# Mutating a minibinder against a 3-keto-disaccharide hydrolase domain-containing protein

The target is a 3-keto-disaccharide hydrolase domain-containing protein from Verrucomicrobiaceae.

Target sequence: MKWSLLLALIASPLMAEDLPVLAAPDFRLPLDASWKIAQGSYEPKDGVLVCAEKPENKHVAVLWHQVGWNTGVLECEFRLDGSKSFIVGCDGNTPEGLRHVGRFSLSPKQISIAEDSVKPSHILVKQAVDLKSGVWHKLRFEWKGDQISIQLNDQTLQAQHAFLAMPKTRSWIAVGGQTASIRALKISGKP

Starting minibinder: MTKEEFKQFMKDNLPEYERKVEEARKAGGEAGARATMSAMSKEFRPKYEEFANSEDGKAIIKANQ

Predicted structure:
């Protein structure tokens, strides 16, 4: 009998390491210097970050967390109150400069994961959803090497691509339209 | 490595990556595909690090600080 098969599975566990907390902003206080609003409006108010495009920008709202990592987790709750997109991604040192490596994109009817480092962007996986506006949704976004794993409420989505393993220099949250809200945001990661 | 060389590396390797992964999927299912993706990710990582440590890569990072 081949008893060694069980030992091989045990010998190579994916260890769940405690990742250092990189950010857990208190949305009762201003965002600290590790954050940059690249586009739009991101206003902390009463424990909630209120996110919206500014029409004059003619661009989705974008908030950068200017801390890099190779393995990272972003957790939050979010609510759509008019916004039709919510996107989490990372930038890295790509052939096109400091640009998108990959992203998780959400609309009320669809979620997807894409690889972005060589244009055109490549959708790796997509899945239908039905996200109600005006209620809080729970997101866990995990990026480990060449894999992105998503838990959105009770649904999951995962993608793998070798270009996703590129080192990440910053993470970002983008919101299309007016308005979305974020609370209980926590980013953990290691270089 | 220059920015142009890194761009060419990525452009050359994307179609080859996709081809090898699809071949592995046909031969060994999704598990075969994932193993190939992981192996090629490890193969590519030194190139990402080489560019990040290059003169061009450092200049891009500094320009964005």
């Amino acid at each position: 009998m081949k008893w060694s098969l069980l030992l091989a599975l045990i010998a190579s566990p994916l260890m769940a390491e405690d990742l250092p907390v990189l950010a857990a902003p208190d949305f009762r206080l201003p965002l600290d210097a590790s954050w940059k609003i690249a586009q739009g409006s991101y206003e902390p108010k009463d424990g909630v970050l209120v996110c919206a495009e500014k029409p004059e920008n003619k661009h989705v709202a974008v908030l950068w967390h200017q801390v890099g990592w190779n393995t990272g987790v972003l957790e939050c709750e979010f609510r759509l109150d008019g916004s039709k997109s919510f996107i989490v991604g990372c930038d890295g040192n790509t052939p096109e400069g400091l640009r998108h490596v990959g992203r998780f994109s959400l609309s009320p009817k669809q979620i997807s994961i894409a690889e972005d480092s060589v244009k055109p962007s490549h959708i790796l996986v997509k899945q239908a959803v039905d996200l109600k506006s005006g209620v809080w949704h729970k997101l866990r976004f995990e990026w480990k090497g060449d894999q992105i794993s998503i838990q959105l409420n009770d649904q999951t989505l995962q993608a793998q691509h070798a270009f996703l393993a590129m080192p990440k220099t910053r993470s970002w949250i983008a919101v299309g339209g007016q308005t979305a809200s974020i609370r209980a945001l926590k980013i953990s990661g290691k270089p | 490595m220059t920015k142009e060389e890194f761009k060419q590396f990525m452009k050359d390797n994307l179609p080859e990556y996709e081809r090898k992964v699809e071949e592995a999927r046909k031969a060994g299912g999704e598990a075969g595909a994932r193993a190939t993706m992981s192996a090629m990710s490890k193969e590519f990582r030194p190139k990402y690090e080489e560019f990040a440590n290059s003169e061009d890569g450092k200049a891009i990072i500094k320009a964005n600080q």

Every structure and every effect on binding here is computed rather than measured, reflecting how a structure prediction model judges the interface.

## Ser38Val + Phe44Trp + Ile60Pro

What happens when the binder takes Ser38Val + Phe44Trp + Ile60Pro, two mutations in helix 2 and one in helix 3? Predicted affinity is far lower. Originally, Ser38 hydrogen-bonds to target Gln160, Phe44 rests against target Ala162 and Phe163, and Ile60 meets target Gly97 and Leu98. The model cannot place the mutant reliably, so its contacts are unknown.

Valine lacks a hydroxyl, tryptophan needs more room and proline tends to break helices, so any of the three could be responsible. The starting design remains the template, the best design so far, on which the next mutant is built.

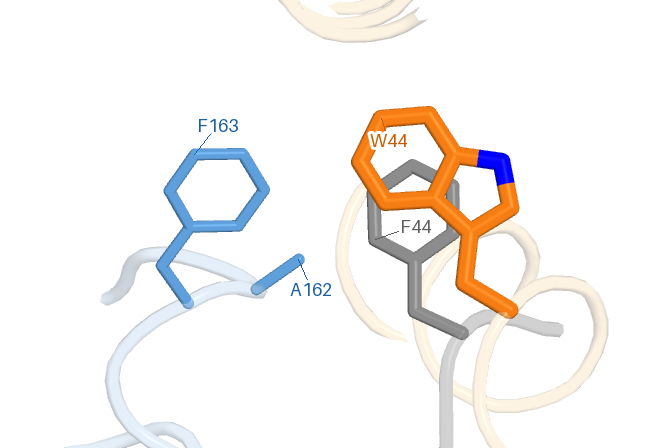
Phe44Trp laid onto the earlier design's pose, with the old side chain in gray, the new one in orange, and target Ala162 and Phe163 in blue. The close-ups each come from a single predicted structure, whose polar contacts are dashed; the description keeps to bonds found in a majority of the models.

## Tyr48Trp

How does a larger ring fare in helix 2, with Tyr48Trp? This mutant is predicted to bind better. Tyr48 hydrogen-bonds to the backbone of target Ala162 and lies against Phe163, Ala165 and Met166. Tryptophan gives up that bond but touches all of these residues and reaches target Pro167 too, so broader nonpolar coverage may explain the gain.

Meanwhile, target Gln160 trades its hydrogen bond with binder Ser38 for one with the backbone of binder Arg34. Trp48 enters the template.

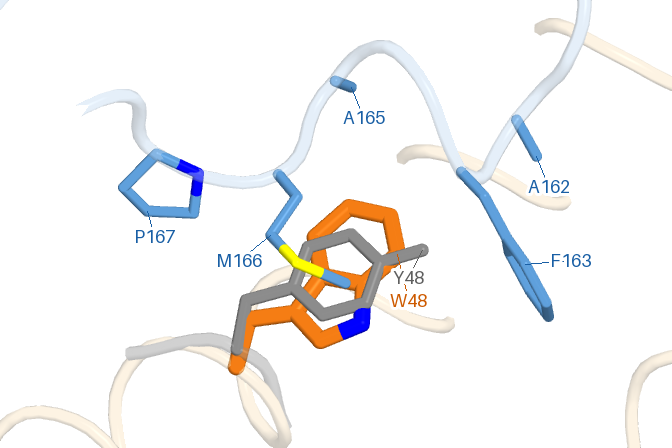
Tyr48Trp beside target Ala162, Phe163, Ala165, Met166 and Pro167.

## Phe51Met

Can a flexible side chain stand in for a ring in helix 2, as in Phe51Met? The mutation is expected to reduce affinity. Phe51 leans on target Asn93, whereas methionine finds no lasting partner. Binder Trp48 also loses target Pro167, and the backbone of binder Gly57 loses its hydrogen bond to target Asn93. A rigid ring may help hold this region in place, and the template keeps it.

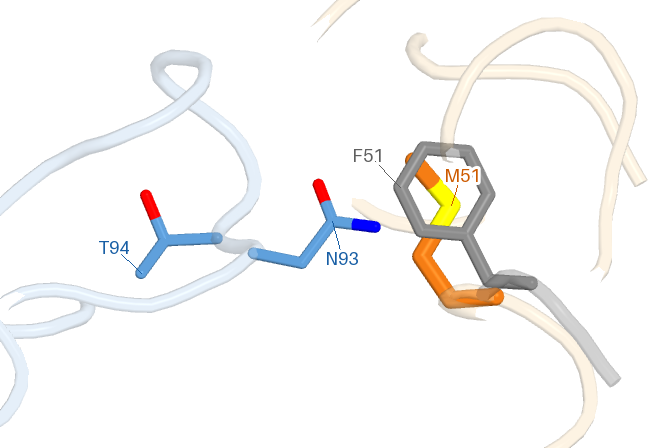
Phe51Met with target Asn93 and Thr94.

## Phe6His

What does Phe6His do by putting a more polar ring in helix 1? By the model, it makes the design less likely to bind. Phe6 sits against Thr94 and Pro95 in a target loop. Histidine replaces that packing with a hydrogen bond to the backbone of target Asn93, and binder Trp48 loses touch with target Ala162. The new bond apparently does not repay the lost nonpolar contact, so Phe6 stays.

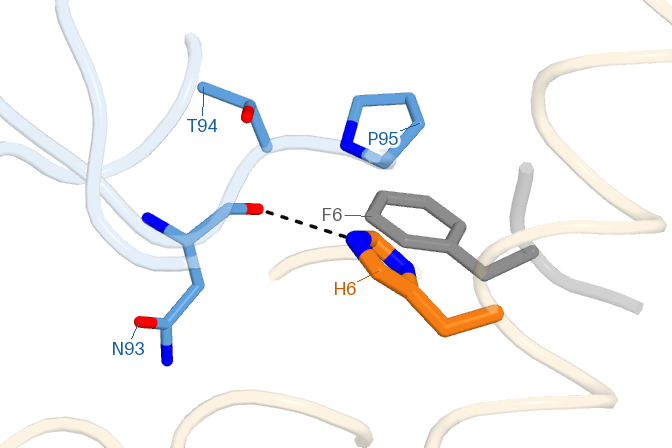
Phe6His near target Asn93, Thr94 and Pro95.

## Asn13Phe

And if helix 1 exchanges a small amide for an aromatic ring, through Asn13Phe? Predicted affinity is higher. Asn13 has no consistent contact with the target, but phenylalanine reaches Ala162 and Phe163 on a target helix, probably burying more of that hydrophobic patch.

Other contacts shift too. Binder Lys3 meets target Pro95, and binder Ser38 takes back the hydrogen bond to target Gln160, while binder Phe6 and Met10 lose target Thr94 and Met166, respectively. Phe13 is carried forward.

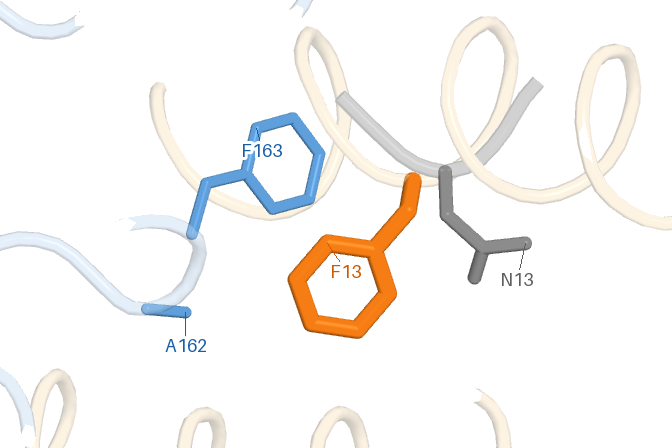
Asn13Phe alongside target Ala162 and Phe163.

## Arg34Ile

Does removing a positive charge from helix 2 with Arg34Ile matter? Predicted affinity is about the same. Arginine only grazes target Gln158 and Gln160, and isoleucine only brushes Gln160, which suggests that neither side chain contributes much. The template retains Arg34.

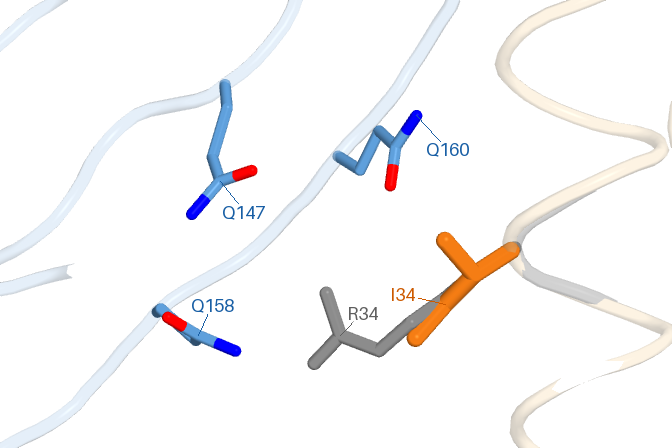
Arg34Ile with target Gln147, Gln158 and Gln160.

## Phe9Trp + Pro46Lys + Trp48Tyr

What should we expect from Phe9Trp + Pro46Lys + Trp48Tyr, which enlarges a ring in helix 1, removes a proline from helix 2 and restores the original tyrosine? The combination is expected to enhance affinity. Positions 9 and 46 have no stable target contact before or after. In the current template, Trp48 hydrogen-bonds to the backbone of target Asn93 and lies against Met166 and Pro167, and tyrosine does the same.

Binder Phe44 newly touches target Ala165, but otherwise the contacts explain little. Replacing proline might steady helix 2, although no single mutation can be given the credit. All three join the template.

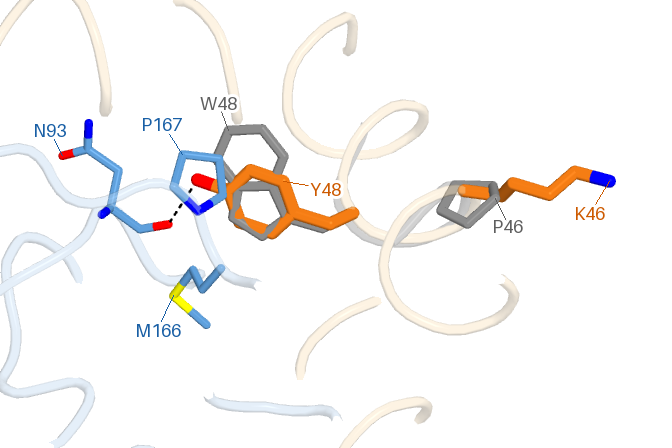
Trp48Tyr and Pro46Lys with target Asn93, Met166 and Pro167.

## Met40Trp

What comes of adding bulk to helix 2 with Met40Trp? The mutant is predicted to bind about as well as the template. Methionine and tryptophan both merely skim target Ala162, so the larger side chain finds no new surface to cover. Met40 is kept.

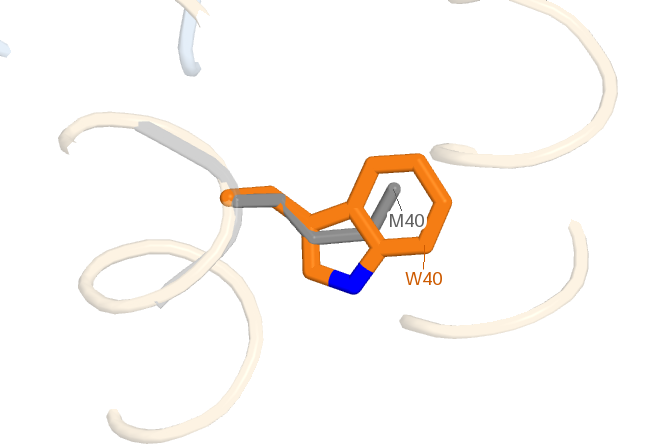
Met40Trp, with no target residue close enough to be drawn.

## Ser41Ala

How does the design respond when Ser41Ala removes a hydroxyl one position further along? Expected affinity hardly moves. Serine hydrogen-bonds to target Asp146 and nestles against both it and Ala162. Alanine keeps the packing without the bond, while binder Arg45 gains a hydrogen bond to target Asn70. Either the serine's bond is worth little or the new one compensates. The template is unchanged.

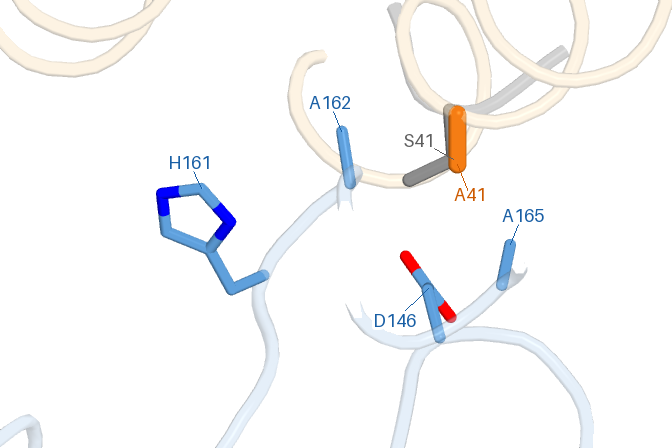
Ser41Ala among target Asp146, His161, Ala162 and Ala165.

## Phe51Asn

What if position 51 becomes small and polar, with Phe51Asn? This mutant is predicted to bind far worse. In this template, Phe51 covers target Thr94 and Pro95, whereas asparagine holds no steady contact. Binder Ile60 also parts from target Asn93 and Gly97, and binder Phe44 from target Ala165.

New contacts from binder Arg45 to target Asn70 and binder Asn64 to target Gly97 evidently do not make up the loss. Together with Phe51Met, this suggests that the target loop favors a broad aromatic face. Phe51 stays.

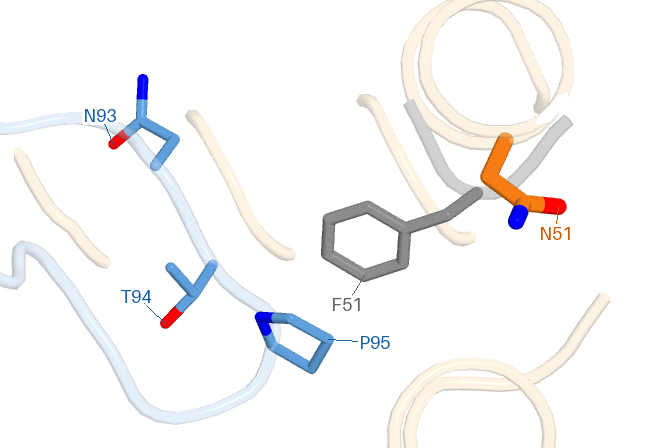
Phe51Asn beside target Asn93, Thr94 and Pro95.

## Arg45Phe

Is a ring better or worse than a charge in helix 2, as in Arg45Phe? By the model, binding is about equally likely. Arginine hydrogen-bonds to the backbone of target Ala165 and rests on Pro167. Phenylalanine keeps only the proline contact, so the bond appears dispensable. Arg45 remains in the template.

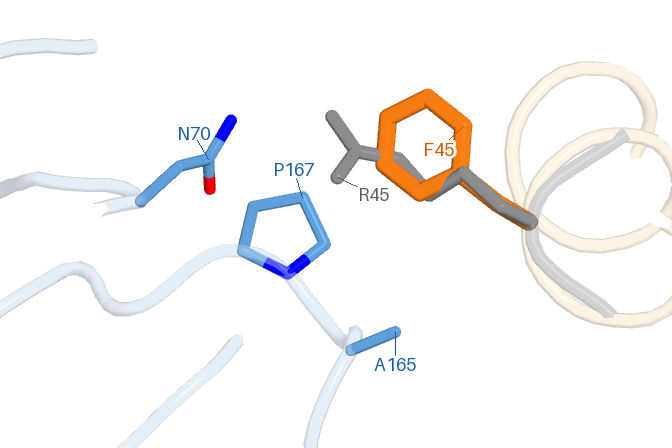
Arg45Phe with target Asn70, Ala165 and Pro167.

## Lys3Trp + Phe44Ile + Arg45Asn

Where does Lys3Trp + Phe44Ile + Arg45Asn lead, altering the start of helix 1 and two neighbors in helix 2? It is expected to reduce affinity sharply. In the template, Lys3 touches target Pro95, Phe44 spans target Ala162, Phe163, Ala165 and Met166, and Arg45 meets target Ala165 and Pro167. No trustworthy arrangement of the complex emerges for the mutant.

Losing the central Phe44 ring to a branched side chain is a plausible cause, but the other two mutations cannot be ruled out. None is adopted.

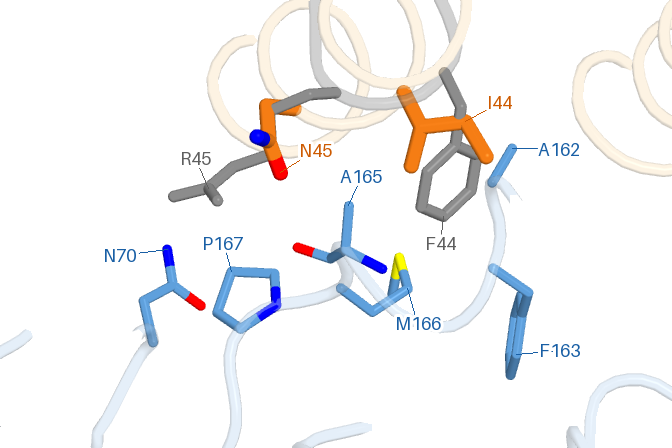
Phe44Ile and Arg45Asn with target Asn70, Ala162, Phe163, Ala165, Met166 and Pro167.

## Phe51Trp

How does position 51 take a larger ring, with Phe51Trp? Predicted affinity is essentially level. Tryptophan covers target Thr94 and Pro95 just as phenylalanine does. Nearby contacts rearrange: binder Met10 loses target Pro95 and binder Ile60 loses target Asn93 and Gly97, while binder Arg45 and Asn64 gain target Asn70 and Gly97, respectively.

Ile60 loses the same contacts in Phe51Asn, which points to the missing ring as the likelier cause of that earlier drop. The template keeps Phe51.

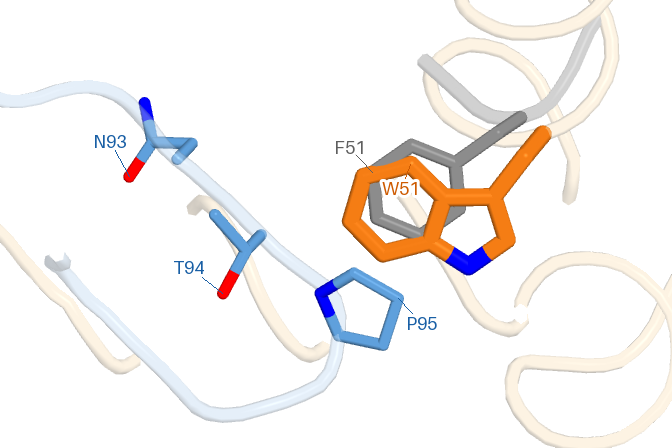
Phe51Trp next to target Asn93, Thr94 and Pro95.

## Arg45Gln

What about a neutral, polar side chain at position 45, through Arg45Gln? No real change in affinity is expected. Glutamine lies against target Ala165, giving up arginine's hydrogen bond to that residue and its contact with Pro167. Binder Phe44 also slips off target Ala165. Since phenylalanine is tolerated here too, the charge seems unnecessary. The template stays as it is.

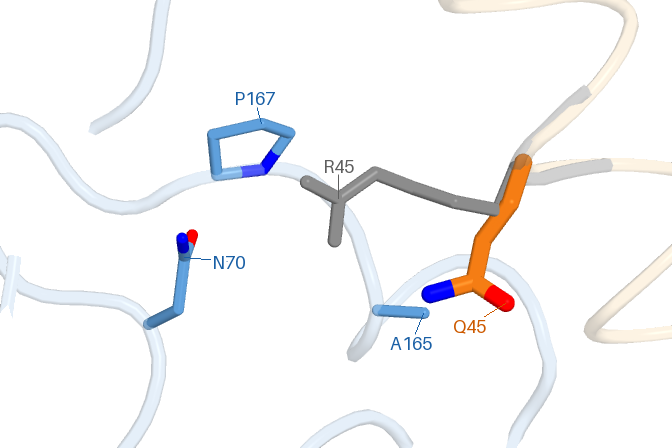
Arg45Gln near target Asn70, Ala165 and Pro167.

## Met37Leu

Are two similarly sized nonpolar residues interchangeable in helix 2, as in Met37Leu? Predicted affinity is lower with leucine. Both side chains contact Gln160 on a target strand, so the contacts do not explain the difference. Perhaps unbranched methionine adapts better to that surface. Met37 is retained.

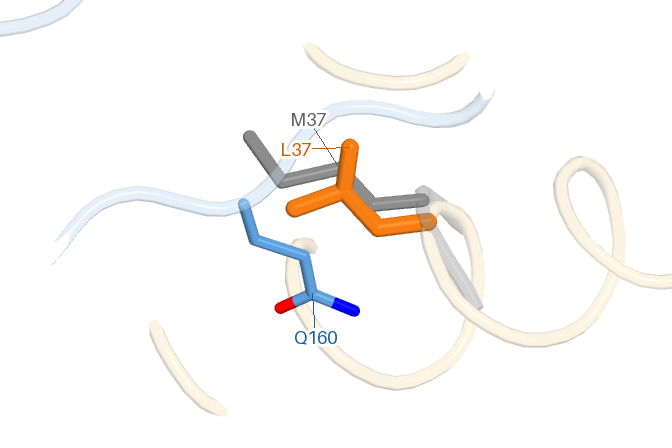
Met37Leu beside target Gln160.

## The final design and what this target favors

The best design is the template produced by Phe9Trp + Pro46Lys + Trp48Tyr, and it is predicted to bind far better than the start. Because position 48 returns to tyrosine, its net mutations are Phe9Trp + Asn13Phe + Pro46Lys.

Final sequence: MTKEEFKQWMKDFLPEYERKVEEARKAGGEAGARATMSAMSKEFRKKYEEFANSEDGKAIIKANQ

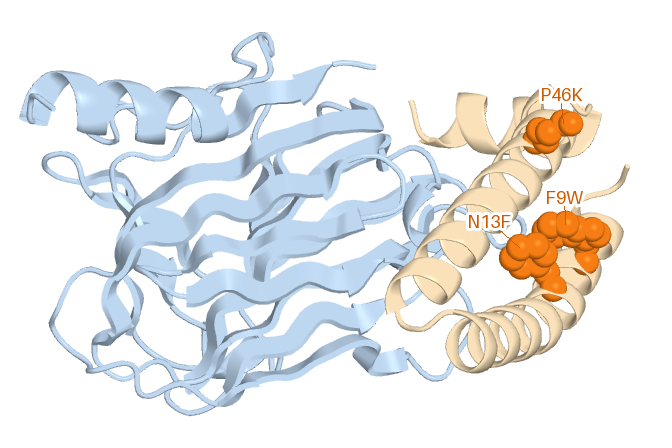
The whole final complex, with the target in pale blue, the binder in pale orange and the side chains that differ from the start as orange spheres.

So what does this target want from a binder? The predictions favor nonpolar, largely aromatic coverage of two surfaces. The first runs from target Ala162 to Pro167 and is met by binder Met10, Phe13, Leu14, Tyr17, Phe44 and Tyr48. Phenylalanine at 13 is the one retained mutation shown to raise predicted affinity by itself. Position 48 accommodates tyrosine or tryptophan, with tryptophan ahead in the only direct comparison, made on the starting design.

The second surface is the target's Asn93 to Leu98 stretch, met by binder Lys3, Phe6, Met10, Phe51, Ile60, Ile61 and Asn64, with a salt bridge from binder Lys7 to target Glu96. Here the predictions favor phenylalanine over histidine at 6, and phenylalanine or tryptophan at 51. Beside target Gln160, they prefer methionine to leucine at binder position 37.

Binder positions 34, 40, 41 and 45 tolerate the single mutations tried, even where a hydrogen bond is lost. Trp9 and Lys46 are worth keeping, though their separate effects are unknown. The predictions argue against removing the ring at 51 or trading the packing at 6 for a polar bond. Less certainly, since these mutations come only in combinations, they also argue against replacing Phe44 or putting proline into helix 3.